# Recognizing an alpha/beta hydrolase along a strand

A phenylalanine in a strand of the target, an alpha/beta hydrolase from a Calditrichota bacterium, offers a binder both a backbone to pair with and a ring to lean against. Helices and loops surround it.

Target: MGAGRDYWGGAKIFREVLREEILPLVEGNYRANPHRRVIFGQSLGGQFVLYCAQTDPQLFRGYIASNPALHRNLDFFLQTRPEKAATADAPRLFVSSGEDDDPAFRDPALAWMAHWKQQTNLPWTLKTVTLAGQGHFSAAPEAFRQGMVRSAECGVRSAECGM

Starting minibinder: MRRFPPPLPPDSEDTEIVYAVLGDLLVAVASAPGGPPGIRVFPAPALADEDETEEEREEALEEALELLRELVEEQREVVEEIERARR

The binder lays its first strand alongside the target's Val38 to Phe40, while its other strands, loops and helix cover the neighboring surface. All structures and binding outcomes here are computed, not measured. Each design makes one swap in the current lead, initially the starting binder.

## The N-terminal loop and the helix

Swap in F4R and the binder is predicted to bind much like the current lead. Phe4, in the N-terminal loop, rests against the target's Val26, Asn29 and Tyr30, whereas arginine finds no lasting partner. The ring's contacts appear dispensable.

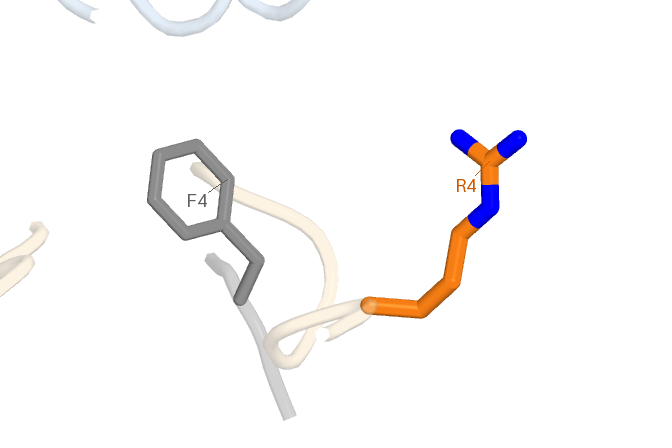
F4R, with the old binder overlaid on the new pose and no target residue near enough to draw; close-ups show old side chains in gray, new ones in orange and target residues in blue. Here and below, any dashes link polar atoms that lie close in one sampled model; the text counts only contacts that most of the models share.

The binder bearing L67V performs like the current lead in the prediction. In the helix, Leu67 touches the target's Ala140 and Pro141, and the shorter valine keeps only Ala140. Elsewhere, the binder's Pro7 meets the target's Asn29. A smaller nonpolar group seems sufficient.

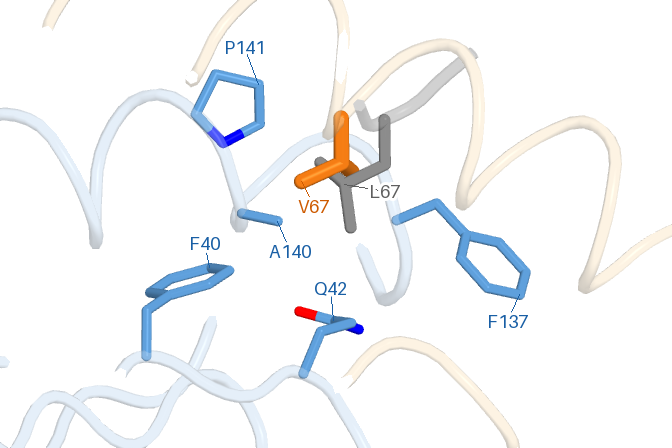
L67V with the target's Phe40, Gln42, Phe137, Ala140 and Pro141.

## The target's phenylalanines

The L47K variant's predicted binding falls below that of the current lead. Leu47, in a loop, nestles against the target's Phe14 and Phe48, while lysine only grazes the target's Leu44. A charged tip probably suits this oily patch poorly. New contacts from the binder's Ala20 and Pro45, to the target's Phe40 and Phe14 respectively, do not compensate.

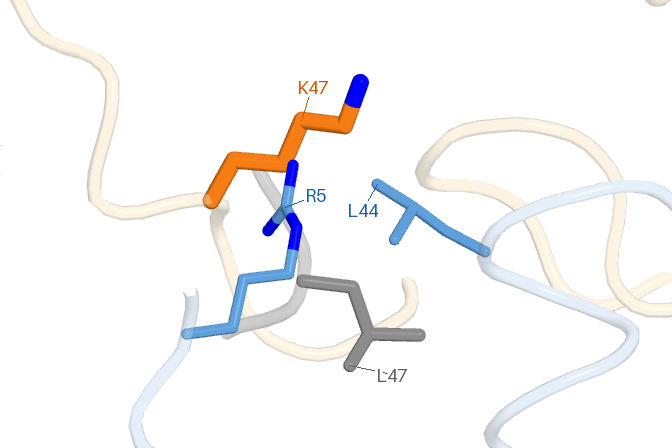
L47K with the target's Arg5 and Leu44, the old binder overlaid on the new pose.

A20F on the target: a predicted improvement. On the first strand, Ala20 hardly reaches the target's Phe40, but phenylalanine lies against both Phe40 and Phe144. The ring likely fills space that a methyl group leaves open, burying aromatic surface. A20F is carried forward in the current lead.

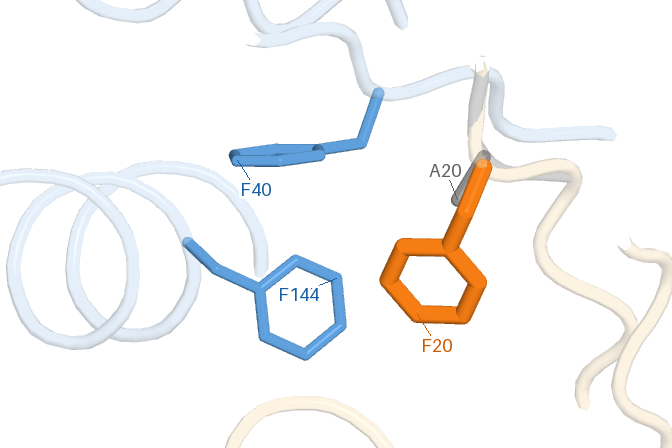
A20F with the target's Phe40 and Phe144.

## The polar rim and the loops

Swap in R40Q and predicted binding stays about level with the current lead. The binder's Arg40, on the third strand, brushes the target's Leu25 and Asn29, and glutamine forms a hydrogen bond to Asn29. Such a bond may gain little over those both groups can make with water.

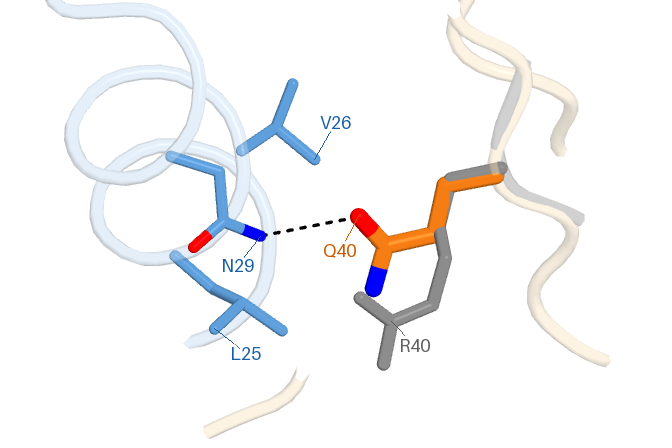
R40Q with the target's Leu25, Val26 and Asn29.

The binder bearing E50D is expected to match the current lead. Glu50, in a loop, forms a salt bridge with the target's Arg5, and aspartate preserves it despite being a methylene shorter.

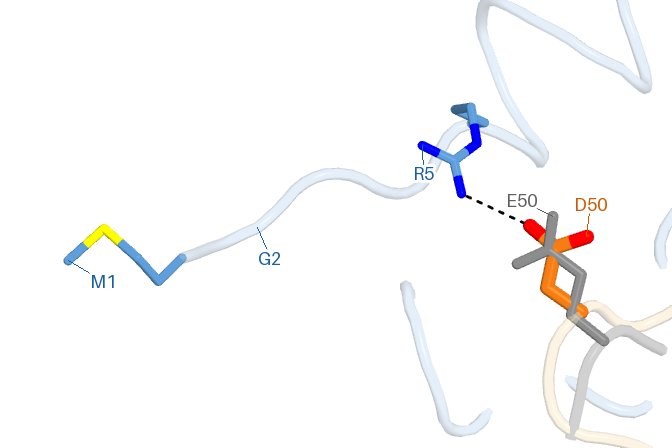
E50D with the target's Met1, Gly2 and Arg5.

The D11K variant's modelled binding parallels that of the current lead. Asp11, in the N-terminal loop, skims the target's Arg31, and lysine holds no stable contact. Elsewhere, the binder's Glu74 meets the target's Pro141. Reversing a charge probably matters little when it is so loosely engaged.

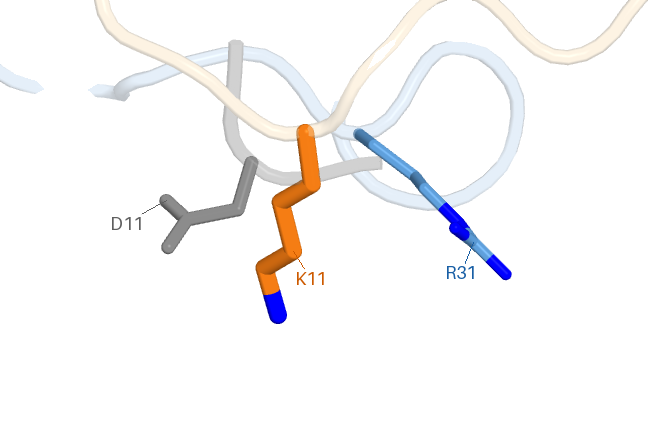
D11K with the target's Arg31.

P6M on the target: probably a wash, by prediction. Neither proline nor methionine at this loop position stays in touch with the target, so the longer, flexible side chain has no evident surface to bury.

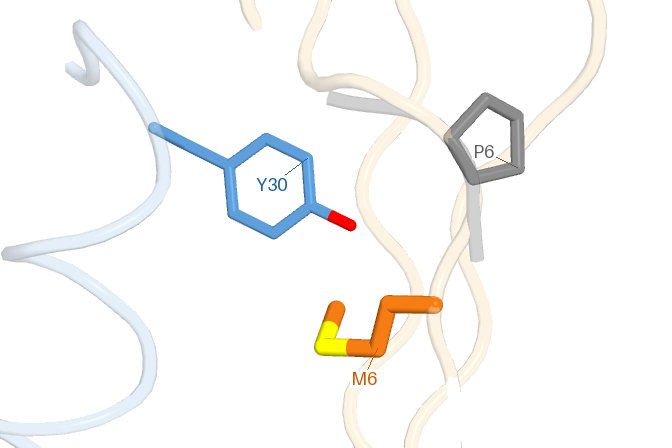
P6M with the target's Tyr30, the old binder overlaid on the new pose.

Swap in E50Q and the binder is again predicted to bind like the current lead. Glutamine trades the salt bridge with the target's Arg5 for a hydrogen bond and close contact with the same residue. Taken with E50D, this suggests that position 50 needs neither a precise length nor a negative charge.

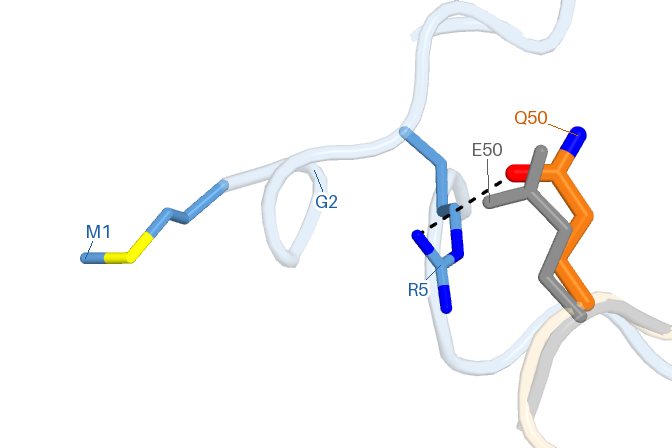
E50Q with the target's Met1, Gly2 and Arg5.

## Around the target's Val26 and Tyr30

The binder bearing I17N is predicted to underperform the current lead. Ile17, on the first strand, covers the target's Val26, Tyr30 and Ala32. Asparagine retains only Ala32, though it hydrogen-bonds to the target's Asn33 backbone and its own backbone pairs with Arg36 and Val38. The binder's Glu16 gains contact with the target's Val38, but its Tyr19 loses a hydrogen bond to the target's Glu27. The new polar bonds apparently cannot repay these losses.

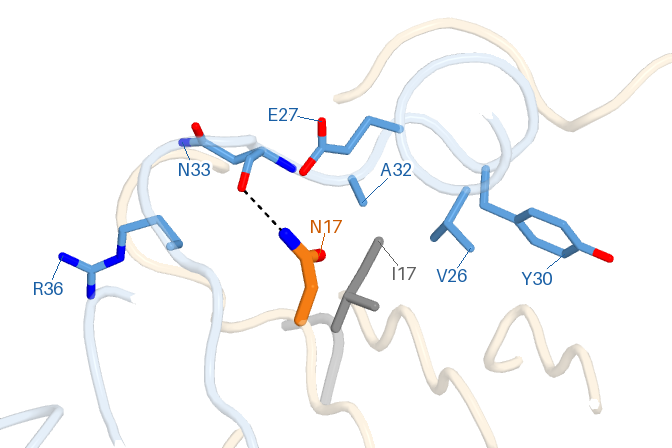
I17N with the target's Val26, Glu27, Tyr30, Ala32, Asn33 and Arg36.

The L8Y variant's computed binding is on a par with the current lead. Leu8 leans on the target's Tyr30, and tyrosine gives up that contact, while the binder's Asp11 gains a salt bridge to the target's Arg31. The changes may offset each other, or this loop may simply contribute little.

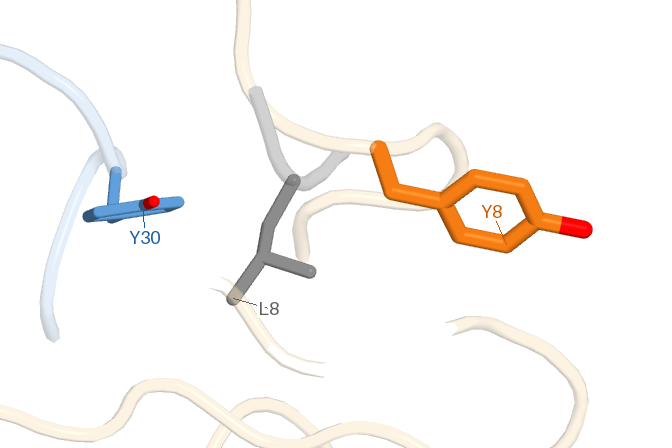
L8Y with the target's Tyr30.

I17D on the target: a predicted impairment. Aspartate makes the same backbone bonds as asparagine and likewise abandons the target's Val26 and Tyr30. Among other shifts, the binder's Tyr19 again loses its bond to the target's Glu27, and its Val18 leaves the target's Val38. Since the neutral and charged replacements both fare worse, the missing hydrophobic side chain is a likelier cause than charge alone.

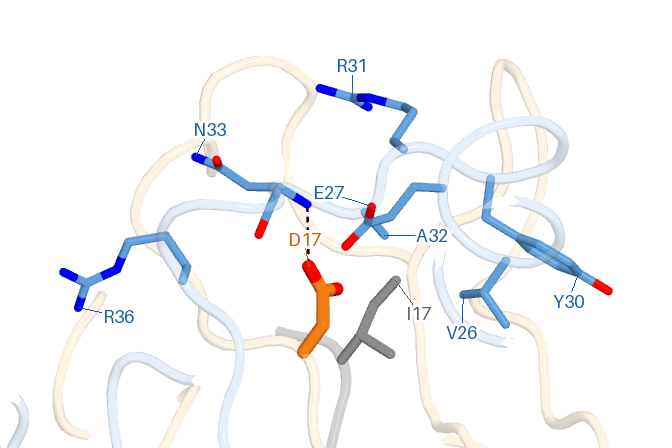
I17D with the target's Val26, Glu27, Tyr30, Arg31, Ala32, Asn33 and Arg36.

Swap in F42Y and the binder is expected to bind about as well as the current lead. Phe42, on the third strand, lies across the target's Ile22, Leu25 and Val26. Tyrosine keeps Ile22 and Val26, so there seems to be room for its hydroxyl.

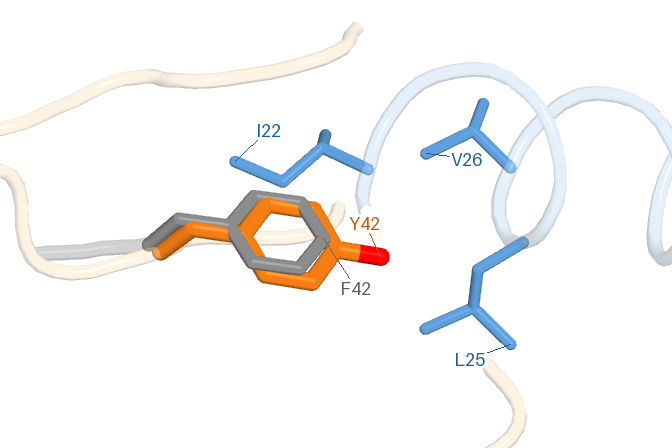
F42Y with the target's Ile22, Leu25 and Val26.

## The paired strands and their flanking helices

The binder bearing E16W outperforms the current lead in the prediction. Glu16, on the first strand, forms a salt bridge with the target's Arg36. Tryptophan gives up the bridge but still lies against Arg36, and extends to the target's Val38, Met148, Ser151 and Ala152. The binder's Ile17 now pairs its backbone with the target's Arg36 and Val38, and its Arg86 hydrogen-bonds to the target's Ala152 backbone. The broad indole probably buries enough surface to outweigh the ion pair and may steady the strand. E16W joins A20F in the current lead.

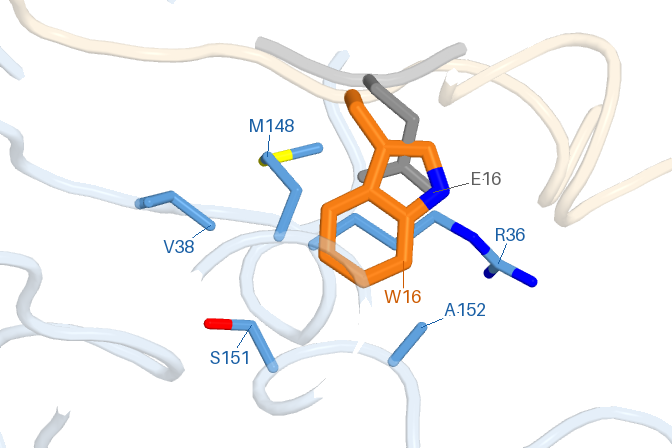
E16W with the target's Arg36, Val38, Met148, Ser151 and Ala152.

The E74Y variant's predicted binding trails that of the current lead. Glu74, in the helix, touches the target's Phe144 and forms a salt bridge with Arg145. Tyrosine loses both and touches Pro141 instead, which the binder's Leu67 no longer reaches. Scattered new contacts elsewhere do not make up the difference. Here the ring seems to cover too little to justify losing the charge.

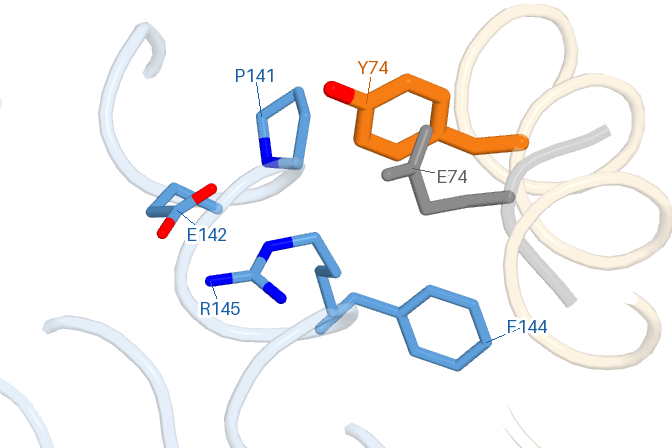
E74Y with the target's Pro141, Glu142, Phe144 and Arg145.

Y19R on the target: a large predicted impairment. Tyr19, central to the first strand, sits among the target's Leu23, Val26, Arg37, Ile39 and Phe60. It also hydrogen-bonds to Glu27 and pairs its backbone with Val38 and Phe40. With arginine, no reliable bound arrangement emerges, so its contacts cannot be read. A charge in this largely nonpolar pocket plausibly unsettles the whole strand.

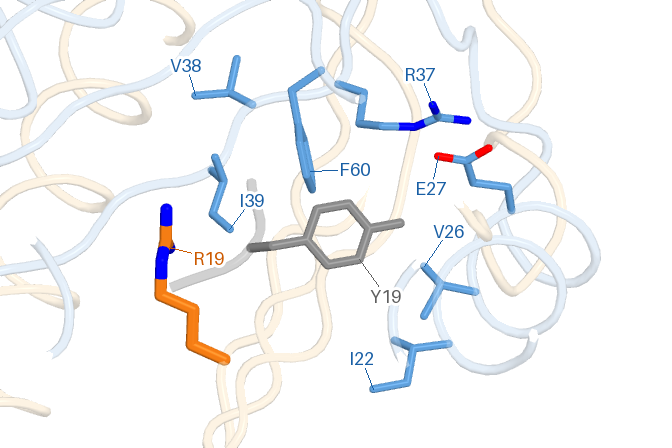
Y19R overlaid on the earlier design's pose, with the target's Ile22, Val26, Glu27, Arg37, Val38, Ile39 and Phe60.

Swap in F42Q and predicted binding remains close to that of the current lead. Glutamine keeps the target's Ile22 but releases Leu25 and Val26. The contacts do not explain why this costs so little, but position 42 evidently tolerates both tyrosine and a nonaromatic, polar residue.

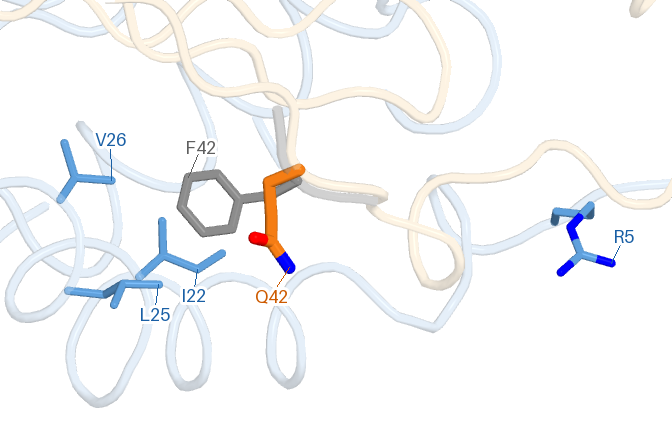
F42Q with the target's Arg5, Ile22, Leu25 and Val26.

## What the target asks of a binder

The best design carries A20F and E16W. It is predicted to bind far better than the starting binder, with a confidently modelled interface.

Final binder: MRRFPPPLPPDSEDTWIVYFVLGDLLVAVASAPGGPPGIRVFPAPALADEDETEEEREEALEEALELLRELVEEQREVVEEIERARR

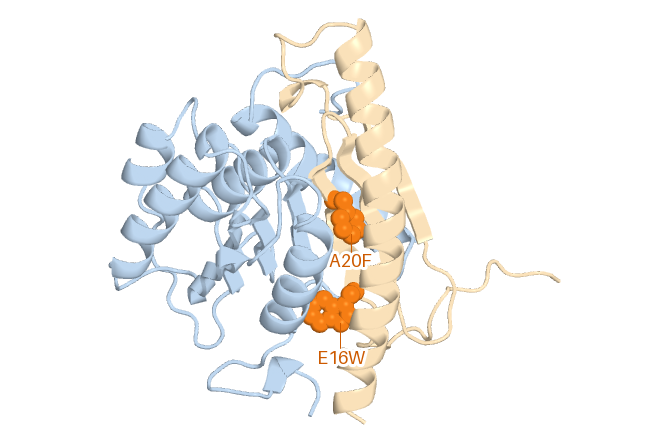
The final complex, with the target in pale blue, the binder in pale orange and the side chains that differ from the start as orange spheres.

The predictions favor a first strand that pairs with the target's backbone from Arg36 to Phe40 and carries substantial hydrophobic side chains on both faces. On one face, the binder's Trp16 spans the target's Arg36, Val38 and Met148, and Phe20 meets the target's Phe40 and Phe144. On the other, Ile17 covers the target's Val26 and Tyr30, while Tyr19 fills the neighboring pocket and bonds to Glu27. Beyond the strand, they favor nonpolar leucine at binder position 47, against the target's Phe14 and Phe48, and acidic glutamate at 74, facing the target's Arg145.

They disfavor small polar residues at binder position 17, positive charges at 19 or 47, and tyrosine at 74. The swaps tried in the N-terminal loop and at 40, 42, 50 and 67 make little predicted difference. Modelled gains come where a larger ring reaches nonpolar surface beside the paired strand, and an extra hydrogen bond at the rim does not bring the same reward.